The binder covers a mostly helical face of the ferric uptake regulation protein from Thioalkalivibrio. The patch is a shallow hydrophobic surface rimmed by charged side chains, with strand and loop residues at its edges. The binder, a 67-residue minibinder, lays its second and third helices across it. All structures and binding outcomes here are computed predictions, not measurements.

Target: MTSTAHSHSPADIDQALADAERVCTRRGARLTEQRRRILEQILRTDGVIKAYDLIHALSSDDHSIKPPTVYRTLAFLLEQGLIHRIESLNGFVACSHPGERHESALMICDGCGQITEFHTPEPATQALEAQATAQGFAIDSRMVELHGHCADCRNA

Starting binder: MEAIKKKFFAKFQAAKDRGASDEEADALGDEFLAEIKAEFKRQGIPATDEEVLFIYLDFLLAFIRSQ

Predicted starting complex, target first:
């Protein structure tokens, strides 16, 4: 079964929001109603949502959400580990395993836009760390983005 | 750009220290975005709205992490 971390039933979304609230509380932060609304919109989106599309979707549900509000919330959600920034697409997806200290990798289907999240295997993480250490470089963050075609798009 | 970032770091800090509302924080964000856009125009460098907004996102992450 392919888990697309970004296509959820209503019950799955409610559970993800409850999990996010627990993560925030453990970290001494609050998932305010506005932060919750924005995270919910990201959870409802299949695949990657760009900030402009997020702003547009939130405005059609309710008036006048301003870009600075959305970006302040995106910064919060990123810092809490509740969403991932997709650098190659300038967009965002909800994290499938919030609150875990696993390095995530993302497979992005260029055919249908589906995103599959998985934990980066430890041998791969160790190899990257070994290379950085050999050069005297300290890794502060990393993100693995794989672009390709899912099984369905390959067979089309 | 560094002068603008330093100015707004102080403004966001002061707002946080006084418990400013979300509306006040959003207004500061609007000011930040306007000043970044004006600076790009002054330098003759075209910048998309997306580029300016990602500058703001990165500024916000730096501010949050400094707390």
């Amino acid at each position: 079964m392919t888990s697309t971390a970004h296509s959820h039933s209503p019950a799955d979304i409610d559970q993800a929001l409850a999990d996010a609230e627990r993560v925030c509380t453990r970290r001494g932060a609050r998932l305010t109603e506005q932060r919750r609304r924005i995270l919910e919109q990201i959870l409802r989106t299949d695949g990657v949502i760009k900030a402009y599309d997020l702003i547009h979707a939130l405005s059609s549900d309710d008036h006048s959400i301003k870009p600075p509000t959305v970006y302040r919330t995106l910064a919060f959600l990123l810092e809490q580990g509740l969403i991932h920034r997709i650098e190659s697409l300038n967009g965002f997806v909800a994290c499938s395993h919030p609150g875990e200290r696993h390095e995530s990798a993302l497979m992005i289907c260029d055919g249908c836009g589906q995103i599959t999240e998985f934990h980066t295997p430890e041998p791969a993480t160790q190899a990257l760390e070994a290379q950085a250490t050999a050069q005297g470089f300290a890794i502060d963050s990393r993100m693995v983005e794989l672009h390709g075609h899912c099984a369905d798009c390959r067979n089309a | 750009m560094e002068a603008i970032k330093k100015k707004f770091f102080a403004k966001f800090q002061a707002a946080k220290d006084r418990g400013a509302s979300d509306e006040e924080a959003d207004a500061l964000g609007d000011e930040f975005l306007a000043e970044i856009k004006a600076e790009f125009k002054r330098q003759g460098i075209p910048a998309t709205d997306e580029e300016v907004l990602f500058i703001y996102l990165d500024f916000l992450l730096a501010f949050i992490r400094s707390q």

Every edit is to the binder and is judged against the parent, meaning the best design so far.

## Trial 1

Versus the parent, Leu57→Val is predicted to bind far worse. Leu57, on helix 3, nestles among the target's Tyr71, Leu74, Ala75, Leu78, Arg85 and Phe92. Valine only grazes Tyr71, Ala75 and Leu78, so it is probably too short to fill this hollow.

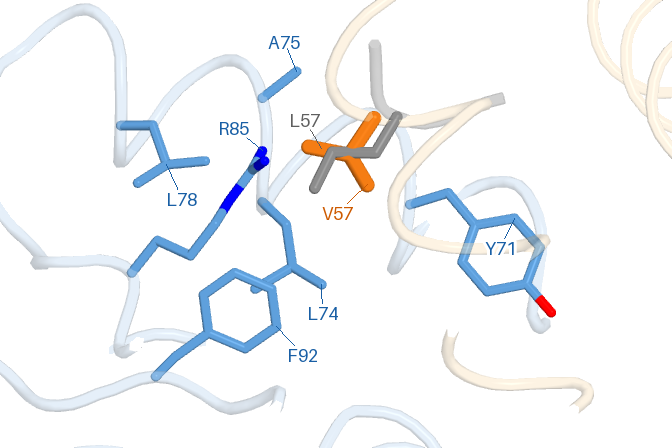
Leu57→Val by the target's Tyr71, Leu78 and Phe92, with the old side chain gray, the new orange and the target blue. In every panel, a dashed line is a polar contact in that particular model; the text counts only contacts that most of the models share.

## Trial 2

My reading of the prediction is that Asp49→Glu/Leu61→Phe greatly weakens binding. On helix 3, glutamate loses Asp49's hydrogen bond to the target's Tyr52, and phenylalanine gives up Leu61's fit against the target's Ala75 and Leu78. Either could be responsible.

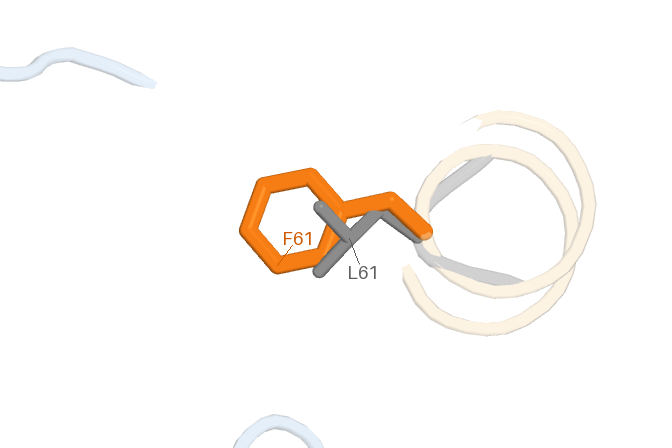
Leu61→Phe, with the old binder laid onto the new pose and no target residue near enough to draw.

## Trial 3

For Asp22→Glu, the predicted effect is about neutral. Asp22, on helix 2, forms a salt bridge with the target's Arg72, which glutamate only brushes. The bridge looks dispensable, perhaps because the binder's Asp26 also pairs with that arginine.

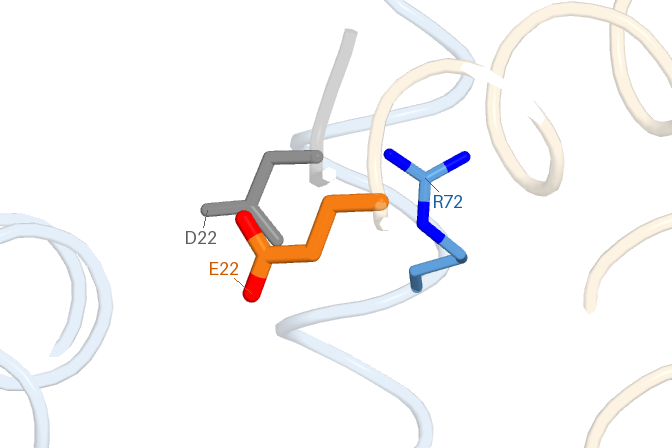
Asp22→Glu beside the target's Arg72.

## Trial 4

When Gly29→Met/Glu50→Ile is applied, modeled binding weakens sharply. In the parent, Gly29 on helix 2 just reaches the target's Pro68, and Glu50 on helix 3 skims its Asn90. The variant cannot be placed reliably, so contacts cannot tell us which edit hurts.

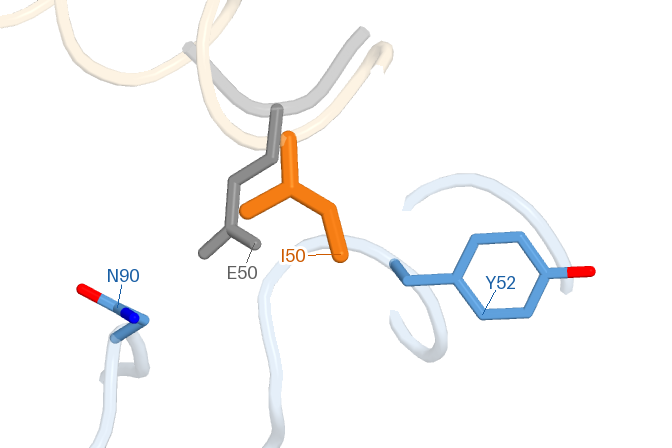
Glu50→Ile near the target's Tyr52 and Asn90.

## Trial 5

Compared with the parent, Leu53→Met/Arg65→Lys is expected to bind about equally well. Both sit on helix 3. Methionine keeps Leu53's contact with the target's Tyr71 and adds Pro67, while lysine drops Arg65's salt bridge to the target's Glu79. The changes may cancel, or both may matter little.

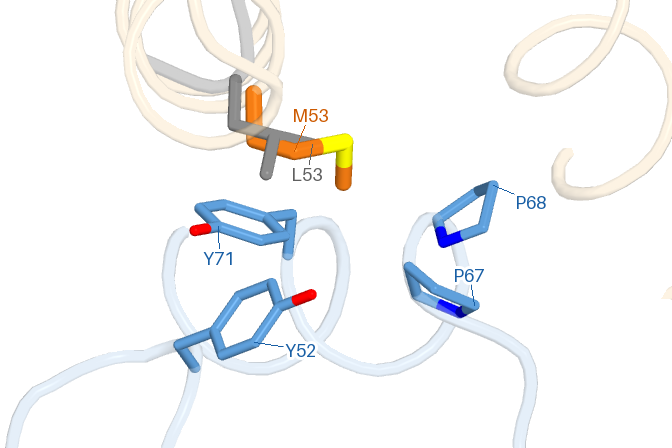
Leu53→Met with the target's Tyr52, Pro67, Pro68 and Tyr71.

## Trial 6

Going by the model, Gly29→Phe weakens binding. The ring rests on the target's Pro67 and Pro68, but the binder's Asp22 loses its bridge to Arg72, and its Asp26 loses the hydrogen bond to Thr69. I suspect the bulk wedges helix 2 out of position.

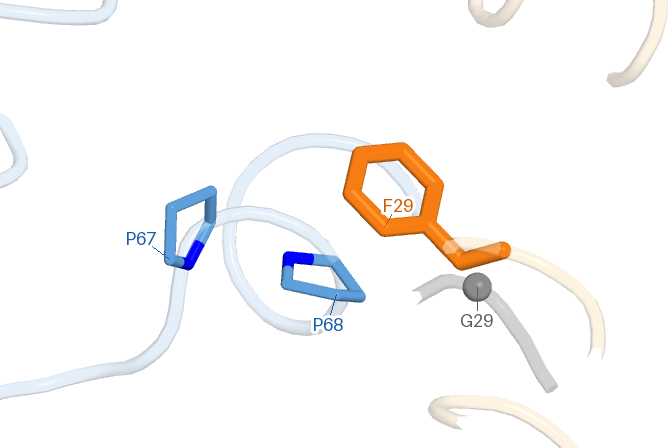
Gly29→Phe beside the target's Pro67 and Pro68.

## Trial 7

The computed effect of Asp22→Trp/Phe54→Asn is unfavorable. Tryptophan leans on the target's Arg72 in place of the salt bridge. On helix 3, Phe54 covers the target's Arg85, Asn90 and Phe92, whereas asparagine makes only glancing contacts. Lost nonpolar surface is a plausible cause, though neither edit is tested alone.

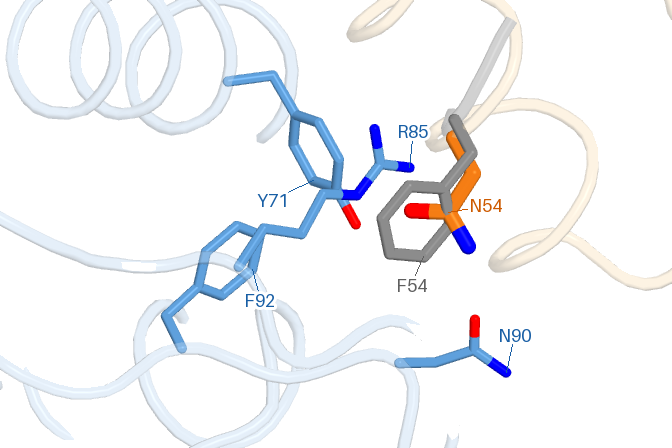
Phe54→Asn with the target's Tyr71, Arg85, Asn90 and Phe92.

## Trial 8

With Glu50→Leu, the predicted hold on the target weakens greatly. Glutamate only skims the target's Asn90 and leucine only skims its Ala51, so direct contacts explain little. The acid may suit the target's nearby Lys50, which would also fit trial 4, where isoleucine replaces it.

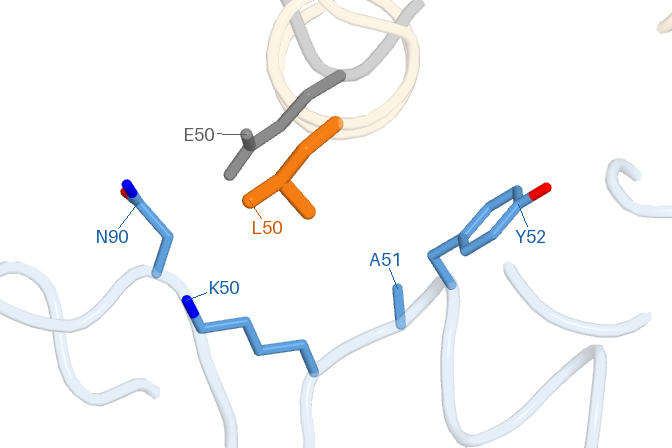
Glu50→Leu near the target's Lys50, Ala51, Tyr52 and Asn90.

## Trial 9

Against the parent, Phe12→Glu/Tyr56→Trp is predicted to bind worse. Phe12, on helix 1, has no lasting target contact, while glutamate pairs with the target's Arg72 and the binder's Asp22 lets go of it. On helix 3, tryptophan keeps Tyr56's contacts with the target's Pro68 and Tyr71 and adds Arg72. These gains don't explain the result; losing Phe12 might disturb the binder's own core.

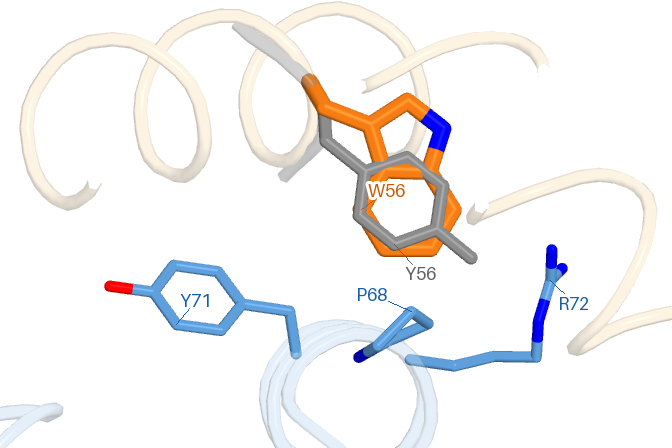
Tyr56→Trp with the target's Pro68, Tyr71 and Arg72.

## Trial 10

I take from the model that Asp30→Glu strengthens binding. Both acids touch the target's Pro68 from helix 2, but glutamate also forms a salt bridge with the target's loop residue Lys66. The extra methylene likely supplies the reach. This design becomes the parent.

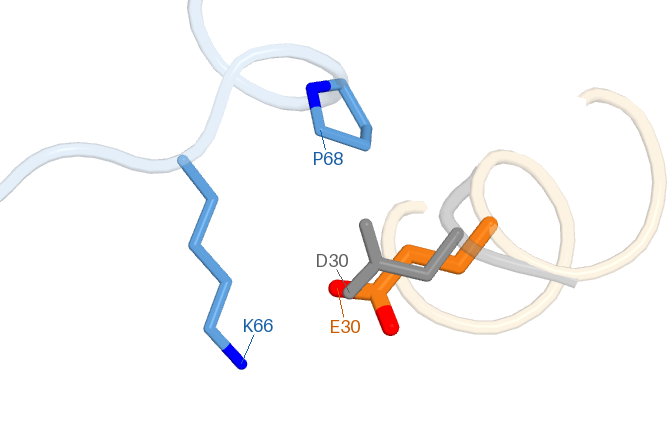
Asp30→Glu with the target's Lys66 and Pro68.

## Trial 11

For Phe54→Tyr, the modeled effect is unfavorable. Tyrosine still covers the target's Arg85, Asn90 and Phe92, and adds a hydrogen bond to Asn90's backbone. The contacts don't account for the drop, though partly burying a hydroxyl may cost more than that bond repays.

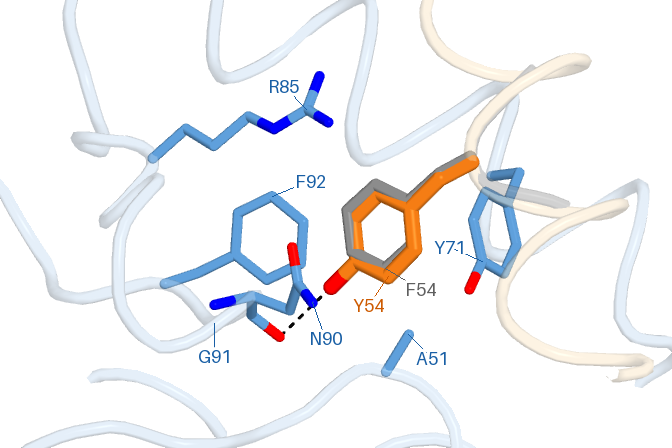
Phe54→Tyr among the target's Tyr71, Arg85, Asn90 and Phe92.

## Trial 12

Once Gly29→Arg/Glu30→Arg is applied, binding is expected to weaken sharply. No trustworthy pose emerges. The pair removes the acid that meets the target's Lys66 and puts bulky positive side chains near that lysine and Pro68, so repulsion and crowding are both plausible.

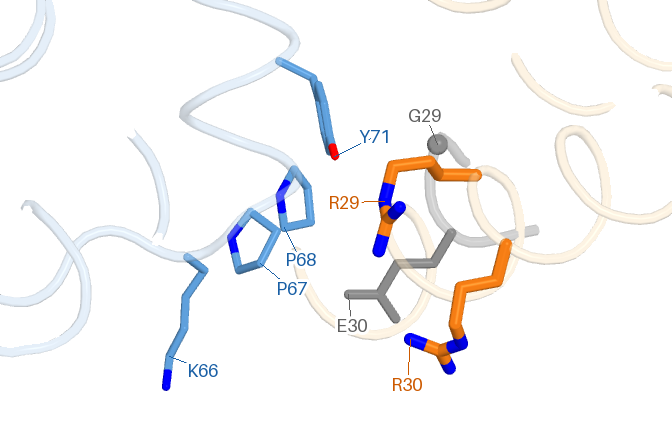
Gly29→Arg/Glu30→Arg near the target's Lys66, Pro67, Pro68 and Tyr71.

## Trial 13

Versus the parent, Ile64→Lys is predicted to bind far worse. Near the end of helix 3, lysine keeps isoleucine's contacts with the target's Ala75 and Glu79, and takes over the Glu79 salt bridge from the binder's Arg65. Since trial 5 tolerates losing Arg65's bridge, I suspect the cost lies in putting a charge where a hydrophobe fits.

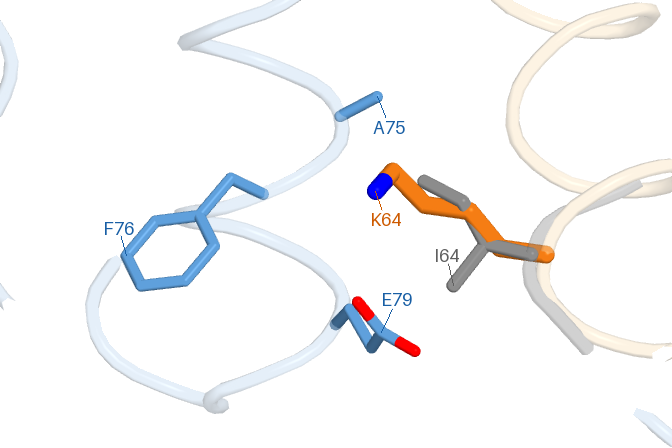
Ile64→Lys with the target's Ala75, Phe76 and Glu79.

## Trial 14

My reading of the model is that Tyr56→Glu/Leu61→Phe greatly weakens binding. Glutamate trades Tyr56's contacts with the target's Pro68 and Tyr71 for a salt bridge to Arg72. Phenylalanine touches the target's Leu78 but not Ala75. The whole binder shifts, and its Asp26 loses the hydrogen bond to Thr69. The blame cannot be divided between the edits.

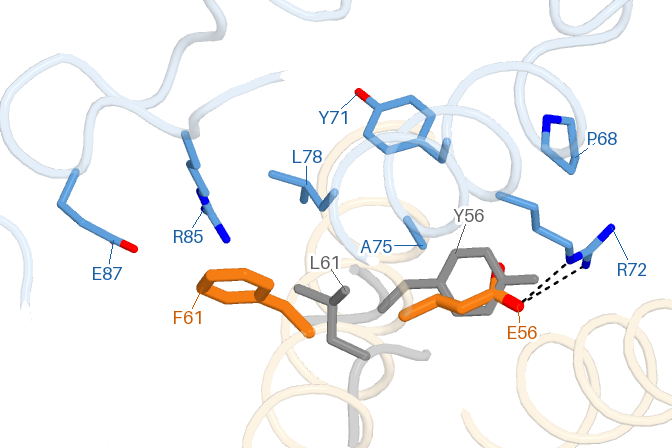
Tyr56→Glu/Leu61→Phe with target residues including Pro68, Tyr71, Arg72, Ala75 and Leu78.

## Trial 15

The predicted effect of Glu30→Trp/Leu60→Asp is unfavorable. Tryptophan lies against the target's Pro67 and Pro68 but cannot pair with Lys66. On helix 3, Leu60 contacts the target's Arg72 and Ala75, and aspartate keeps only Arg72. Either the lost charge pair or the lost hydrophobic cover could explain it.

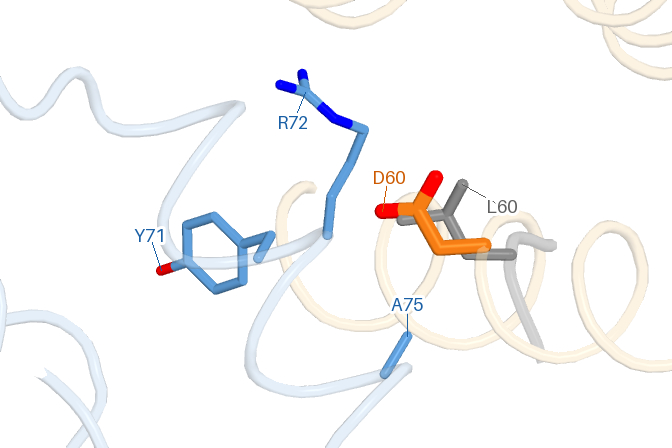
Leu60→Asp with the target's Tyr71, Arg72 and Ala75.

## Trial 16

When Leu53→Gly/Phe54→Leu is applied, modeled binding strengthens. Glycine gives up most of Leu53's contact with the target's Pro67 and Tyr71, and Leu54 keeps only Asn90. Meanwhile, the binder's Asp49 and Glu50 settle against the target's Tyr52. Smaller side chains may let this end of helix 3 sit closer, though neither edit can be credited alone. Both are kept.

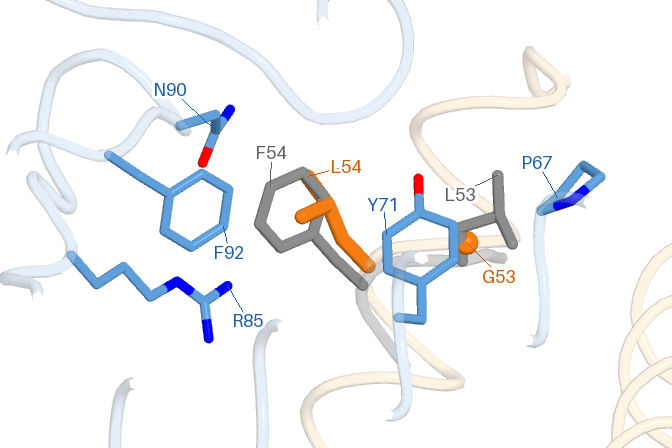
Leu53→Gly/Phe54→Leu with the target's Pro67, Tyr71, Arg85, Asn90 and Phe92.

## The final design

The best design overall carries Asp30→Glu/Leu53→Gly/Phe54→Leu. Its interface is modeled with confidence, and it is predicted to bind far better than the start.

Final binder: MEAIKKKFFAKFQAAKDRGASDEEADALGEEFLAEIKAEFKRQGIPATDEEVGLIYLDFLLAFIRSQ

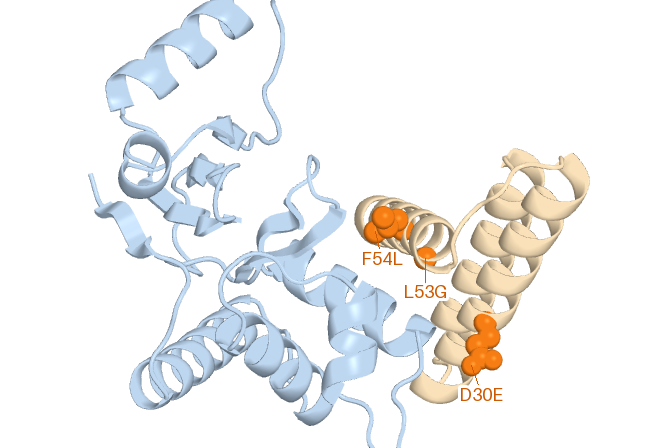
The final complex, with the target pale blue, the binder pale orange and the changed side chains as orange spheres.

## What this target wants

The predictions favor a hydrophobic stripe on the binder's helix 3. Leu57 fills the hollow at the target's Leu74, Ala75, Leu78 and Phe92, and Ile64 lies against the target's Glu79. The binder's Tyr56, Leu60 and Leu61 complete the stripe, though they are only changed in paired edits.

Around it, the predictions favor acids. The binder's Asp26 meets the target's Thr69 and Arg72, Asp58 meets Arg85, and Glu50 sits by Lys50 and Tyr52. Glutamate is preferred to aspartate at binder position 30, although its Lys66 bridge is absent from the final model. Glycine at 53 with leucine at 54 does better than the bulkier original pair.

In the binder, the predictions argue against bulk at 29, a hydrophobe at 50, tyrosine at 54, a shorter side chain at 57 and lysine at 64. An added salt bridge or hydrogen bond does not by itself mean better predicted binding.